# Editing a minibinder against phosphoglycerate mutase

The target is phosphoglycerate mutase from Pseudomonadota: MTKILLTRHGHVDGIRPARFRGRAELELTERGLAQADALAKRIAATWKPVAVFTSPLHRCVLTGDKIAAACGIKGEIRDGLGDIDYGAWQMRTHDEVKAESPDAYQQWHAAPHLTRFPEGESLQDVVARATDVLREALLRYPEQTVVLVGHDSVNRVLLLQLLDMPLAAYWRLVQDPCTLNEIDVSAMGDVVVRRVNDTSHLDQA

The starting binder has 82 residues: VEERIEAVKEEVIALLEERGVEPERAREIVDIMFHNYRFMFRRAEDEEEFEKKYEELFEDALWAAEEIVKGLLTTYELRSLF

In silico complex, binder last:
């Protein structure tokens, strides 16, 4: 089996007011950098990854660079791990979108699996491209450990797919900043989810 | 130190209630946010830094309470932000 360590970038700036951020570049805060250091230390002490794949967004590249350095390897960008593209909603406030498109705003929360952002993606688009990255890891690194550094959107849809759950369950999964998910996946389609949203490395400051 | 950190949680909940946040909502919001803030309280090097994080938690929690009442933020979204 390939061991997949599915992770998320650390805490970022610019969270107030609430916005559809997606592919916008946001800077890791001091907290986010400290979280990434703690995550990198845990991964290097516990496993021996041979690859670190990251989203192209800088918050994920920086998080992945800390992990890769702690493990003595280099990070590699994979576009398939990029955050969901909110399209025309990118950087719009929730207040603006709710006022201008109340039914579409409600649909995103009530039925996320039926939403396509204007000029953007659906959850189906995200799972398709994220799964291509997973397939690459399984093909290239059998019996080895690979780290994936993504976003709450990417991580949720990958976990749903690995659990054989519908995309309608999107909001039921929590993905904290610098969280760790541990999944064993075989080329024959065997899946064992060992950890979901584990942040115990942050309990030991 | 851990006793003081856990006391912050209850103090911030009480401050939110004083500002008119419904008691069950105040607890829910702080319970969600405190997990990530506990990490920062443990890393505080002095009293000034600790007090700064205390003020940040209260301001963030009050903001979140207002946004949730307006239907502009869900508790699932809140978990991803802090």

The binder's second helix lies against target R31, A34, Q35 and L202, and its third meets the target loop around R16. A connecting loop passes target H94 and K98, and the fourth helix reaches target R8, I15, D152 and W171.

All structures and binding effects here are computed, and none has been tested by experiment. Each round edits the incumbent, the best design so far.

## L81Y

Binder L81 touches target I15, and its backbone hydrogen-bonds to target H11. Does L81Y compromise binding?

No, predicted binding is about the same, and the incumbent stays. Tyrosine adds hydrogen bonds to target H94 and the R19 backbone, but binder F82 loses its backbone bond to target R31. Gains and losses may cancel.

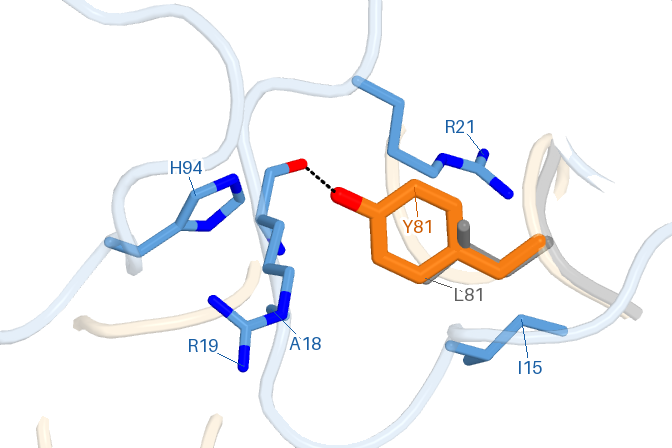
L81Y, old side chain gray and new orange, with target I15, A18, R19, R21 and H94 in blue. Only one of the repeated predictions is pictured each time, with dashes for its possible hydrogen bonds; some don't hold up in repeat predictions, and the text doesn't count them.

## F39W/W63F/F82W

Binder F39 rests against target A34, Q35 and L202, W63 against target R16 through A18, and F82 against target I15. Would F39W/W63F/F82W strengthen the grip?

No, the predicted grip is far weaker. The binder cannot be placed reliably, so contacts offer no explanation.

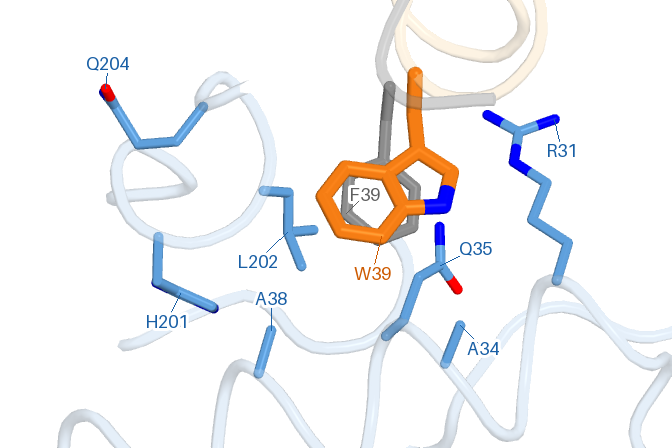
F39W among target R31, A34, Q35 and L202.

## R79H

Binder R79 leans on target V174. Where does R79H stand relative to the incumbent?

Ahead in predicted binding, so it is carried forward. Histidine also leans on target V174, leaving the gain unexplained by contacts.

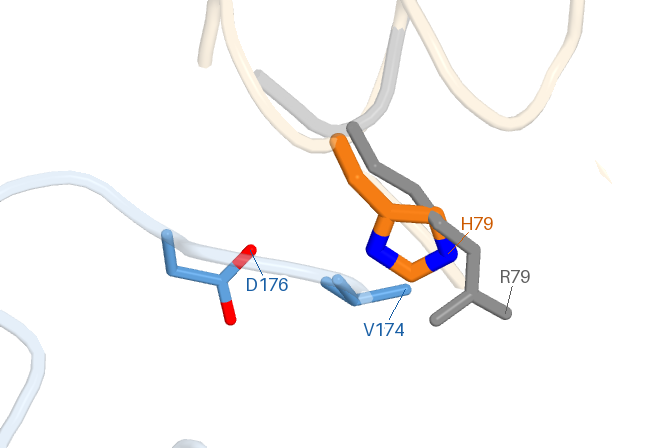
R79H beside target V174 and D176.

## F39D

Binder F39 now touches target A34, Q35, A38 and L202. Is binding preserved, improved or reduced following F39D?

Greatly reduced, in the prediction. Aspartate only grazes target L202 and Q204. A short, charged side chain probably cannot cover this largely nonpolar patch.

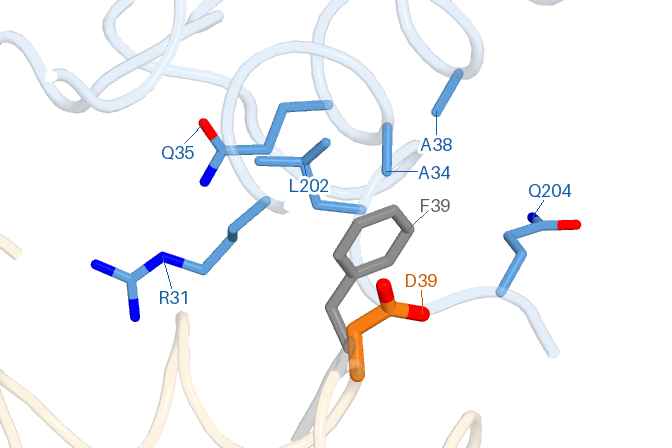
F39D with target A34, Q35, A38, L202 and Q204.

## H35F/L72G/T74S

Binder H35 hydrogen-bonds to target T199 and D203, L72 lies against target H94, D95 and K98, and T74 brushes target H109. Can you tell whether H35F/L72G/T74S compromises binding?

Predicted binding suffers badly, and no dependable arrangement emerges. We cannot assign the blame to any one edit.

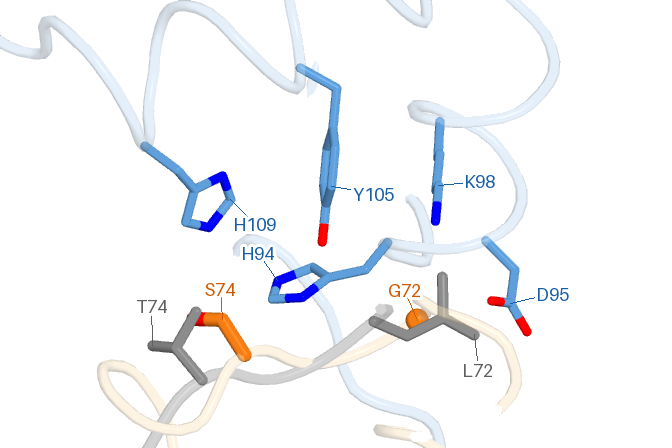
L72G/T74S near target H94, D95, K98 and H109.

## W63Y/Y76V/L81Y

Binder W63 covers target R16 through A18, Y76 meets target W171, and L81 meets target I15 and H11. Would W63Y/Y76V/L81Y tighten the hold?

Yes, predicted binding improves greatly, and this becomes the incumbent. Y63 covers target I15 through P17, and V76 touches target W171 and V174. Y81 nestles among target I15, A18 and R21, hydrogen-bonding to H94 and the R19 backbone. Binder N36 also trades a bond with target Q35 for one with D176. Since L81Y alone was neutral earlier, the gain may depend on its companions.

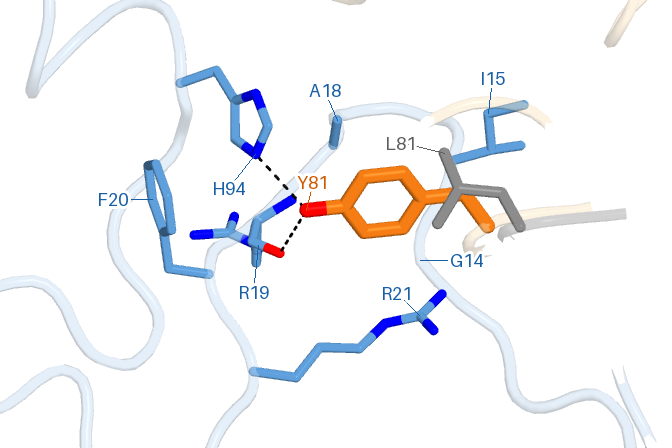
L81Y amid target I15, A18, R19, R21 and H94.

## Y81F

Binder Y81 hydrogen-bonds to target H94 and the R19 backbone. Where does Y81F place the design?

Behind the incumbent in predicted binding. The ring still touches target A18, R21 and H94, but those bonds disappear, suggesting that the hydroxyl helps seat it.

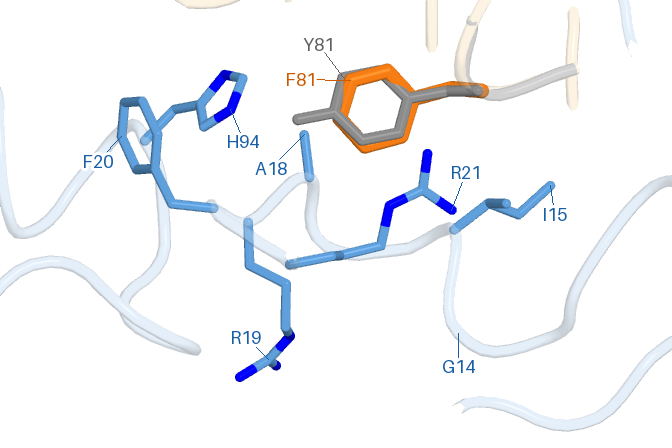
Y81F with target A18, R19, R21 and H94.

## R43A/E59D/S80R

Binder R43 touches target A34, E59 grazes target R16, and S80 hydrogen-bonds to target R8, D152 and R156. Does R43A/E59D/S80R preserve, improve or reduce binding?

It sharply reduces predicted binding, leaving the binder's placement uncertain. Arginine near target R8 and R156 might be repelled, though that edit is not isolated.

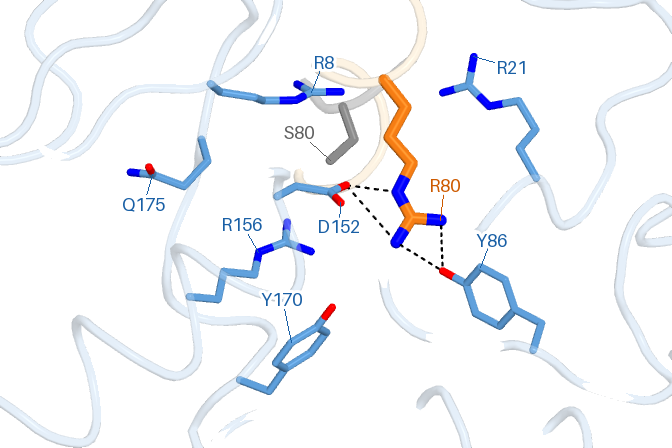
S80R among target R8, R21, D152 and R156.

## Y63W/H79R/Y81L

Binder Y63 covers target I15 through P17, H79 now hydrogen-bonds to target D176, and Y81 bonds to target R19 and H94. Does Y63W/H79R/Y81L compromise binding?

Yes, modelled binding is weaker. R79 forms a salt bridge with target D176, but L81 keeps only target I15. This is the starting design plus Y76V, so valine alone does not reproduce the incumbent's advantage.

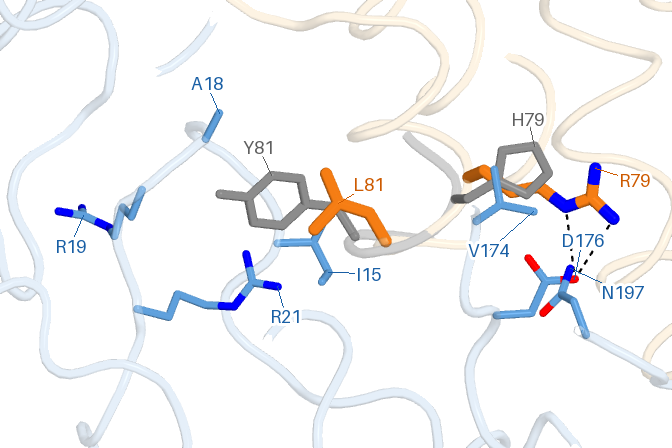
Y81L/H79R with target I15, R19, V174 and D176.

## S80H

Binder S80 hydrogen-bonds to target D152 and R156, and through its backbone to target R8. Would S80H strengthen the grip?

No, predicted binding stays roughly where it was, and serine remains. Histidine keeps the bonds to target R8 and D152 and presses against the latter, perhaps offsetting the lost R156 bond.

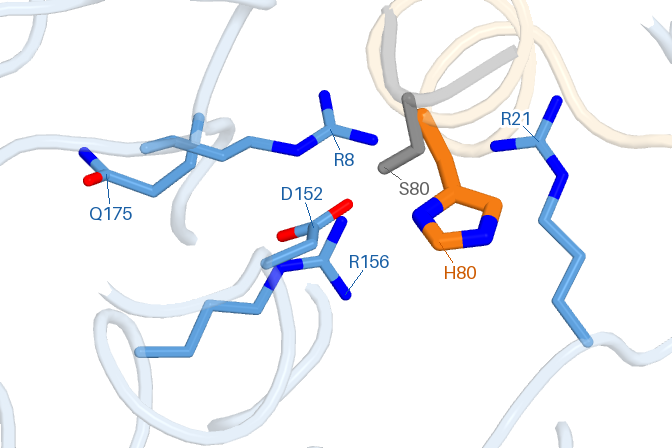
S80H beside target R8, D152 and R156.

## M40L/E59Y/F82Y

Binder M40 touches target E30 and R31, E59 skims target R16, and F82 rests on target I15 and R31. Where does M40L/E59Y/F82Y stand?

Far behind the incumbent, by prediction. L40 loses target E30, Y59 remains peripheral, and Y82 keeps only its backbone bond to target R31. Poorer packing plausibly contributes.

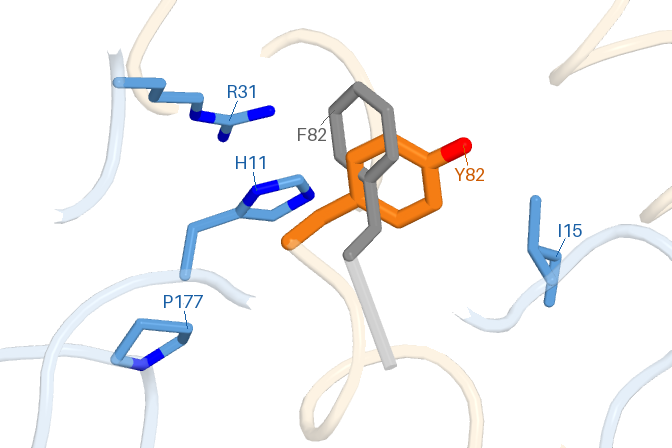
F82Y near target H11, I15, R31 and P177.

## L72E

Binder L72 lies against target D95 and K98, its backbone bonded to target H94 and Y105. Is binding preserved, improved or reduced by L72E?

Preserved in the model, and leucine stays. Glutamate keeps these contacts despite approaching the like-charged target D95. The backbone may matter more here than the side chain.

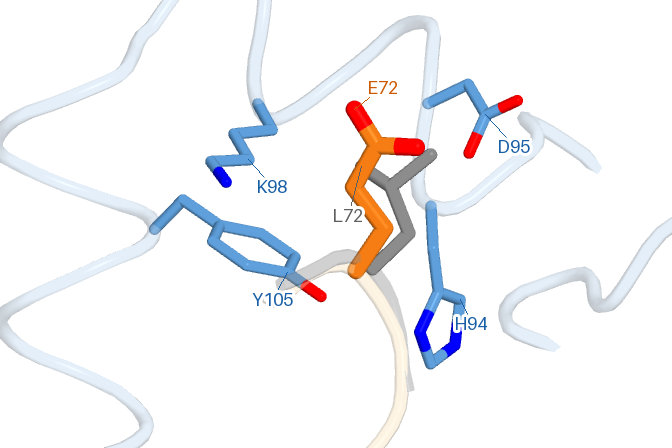
L72E with target H94, D95, K98 and Y105.

## H35Y/F39V/Y63F

Binder H35 bonds to target T199, F39 spans target R31, A34, Q35, L202 and A205, and Y63 covers target I15 through P17. Tell me, does H35Y/F39V/Y63F compromise binding?

Yes, predicted binding falls steeply. Y35 keeps its bond, but V39 reaches only target A34 and A205, and F63 loses target I15. Reduced coverage at binder position 39 is a plausible cause, echoing F39D.

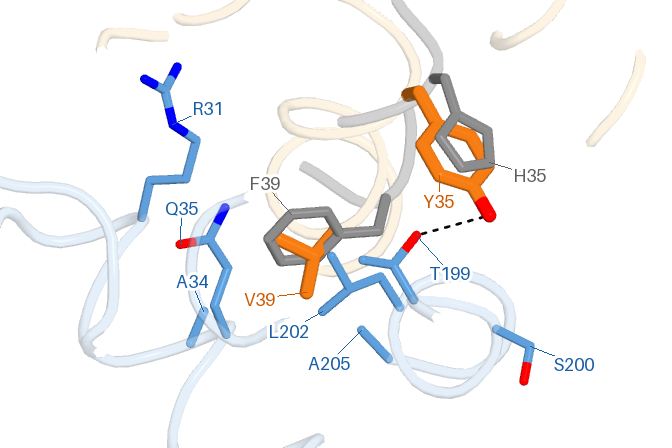
F39V/H35Y near target A34, T199, L202 and A205.

## R42H/E59W/S80W

Binder R42 bonds to the target D203 backbone, E59 brushes target R16, and S80 bonds to target R8, D152 and R156. Would R42H/E59W/S80W strengthen binding?

No, expected binding is much weaker. H42 gives up its bond and touches target Q204, while W59 remains marginal. W80 gains a backbone bond to target R21 but loses R156, and its bulk may explain why binder Y81 no longer rests against target H94.

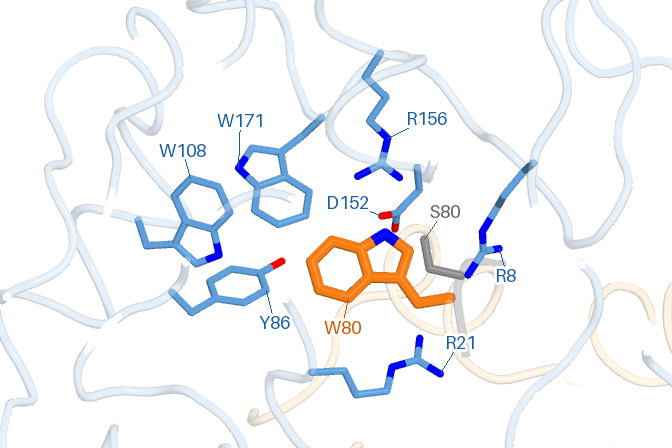
S80W among target R8, R21, D152 and R156.

## Y37F/V76F/H79R

Binder Y37 touches target R31, V76 meets target W171 and V174, and H79 meets target V174 and D176. How does Y37F/V76F/H79R compare with the incumbent?

It falls far behind in predicted binding. F37 keeps its contact and R79 forms a salt bridge with target D176, but F76 hardly engages the target. Its ring may fit poorly, though the other edits could share responsibility.

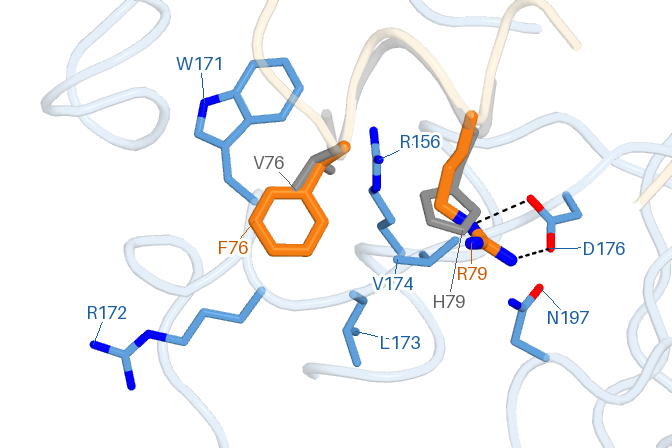
H79R/V76F beside target R156, W171, V174 and D176.

## Y37W/M40Y/Y81D

Binder Y37 touches target R31, M40 touches target E30 and R31, and Y81 sits between the target's I15 loop and H94. Is binding preserved, improved or reduced following Y37W/M40Y/Y81D?

Heavily reduced, as computed. W37 keeps its contact, and Y40 bonds to target E30. D81 forms salt bridges with target R8 and R21, but approaches the negative D152 and loses most of the ring's packing. Those costs may outweigh the bridges.

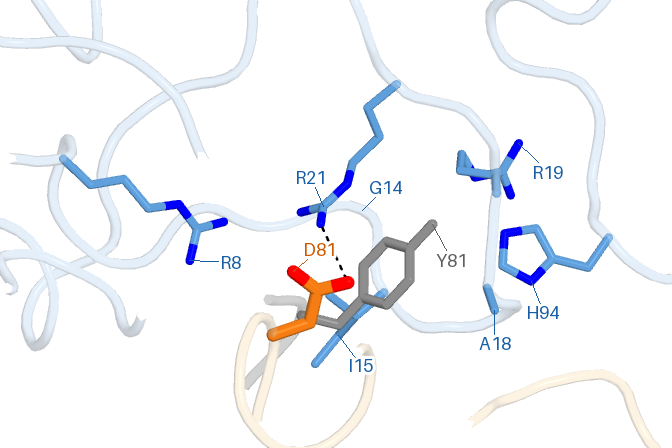
Y81D with target R8, I15, R21 and H94.

## Y37F

Binder Y37 lies against target R31. Does Y37F alone compromise binding?

Yes, predicted binding weakens. Phenylalanine still touches target R31, so local contacts do not explain it. Binder N36 loses target D176 and binder F39 loses target R31, suggesting a shift of the helix.

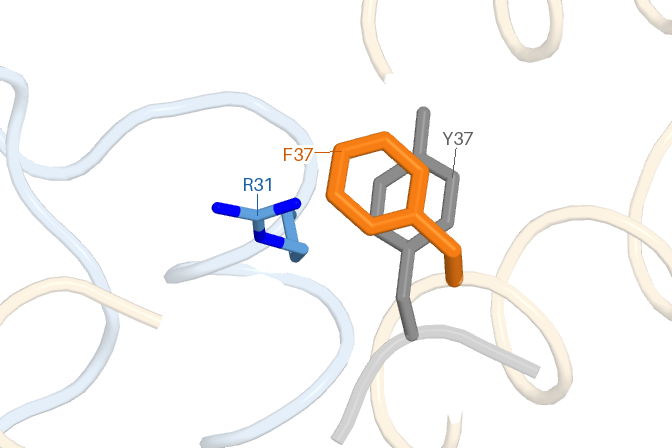
Y37F beside target R31.

## M40F/L72N/V76I

Binder M40 touches target E30 and R31, L72 touches target D95 and K98, and V76 touches target W171 and V174. Would M40F/L72N/V76I strengthen the grip?

No, the modelled grip is far weaker. F40 keeps its partners and N72 adds hydrogen bonds to target D95 and K98. However, I76 loses target V174 and binder N36 loses target D176, which may cost more than those bonds supply.

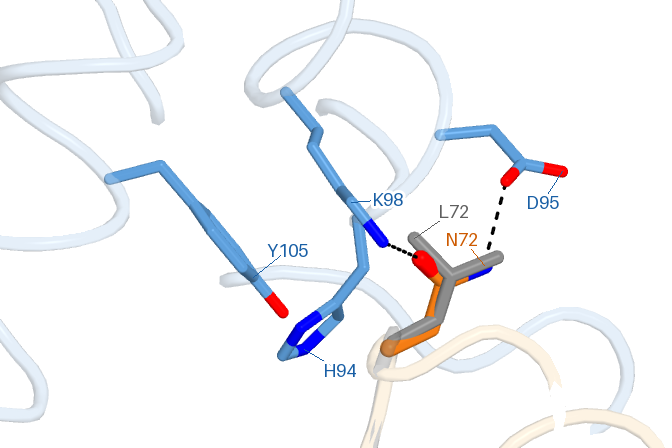
L72N near target H94, D95, K98 and Y105.

## What this target wants

The best design carries W63Y/Y76V/R79H/L81Y and is predicted to bind far better than the start: VEERIEAVKEEVIALLEERGVEPERAREIVDIMFHNYRFMFRRAEDEEEFEKKYEELFEDALYAAEEIVKGLLTTVELHSYF

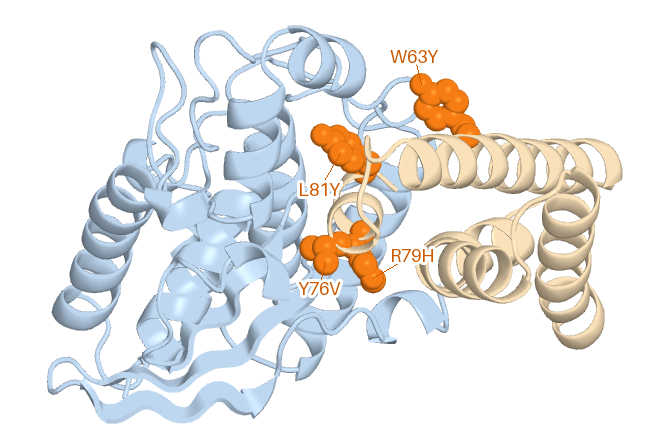
The final complex, target pale blue and binder pale orange, with side chains that differ from the start as orange spheres.

The predictions most clearly favor phenylalanine at binder position 39, covering the patch around target A34 and L202, and tyrosine at 81, combining ring packing with hydrogen bonds to target R19 and H94. Single edits also favor tyrosine over phenylalanine at binder position 37, and histidine over arginine at 79.

Binder Y63 against the target's I15 loop and compact V76 against target W171 and V174 are supported only in combination. Binder position 80 accepts serine or histidine, both bonding to target D152, while 72 accepts leucine or glutamate with its backbone bonds intact.

The predictions argue against aspartate at binder position 39 and against removing the hydroxyl at 37 or 81. More tentatively, they disfavor valine at 39, larger side chains at 76, and arginine or tryptophan at 80. They also caution against gaining a salt bridge or hydrogen bond at the expense of packing.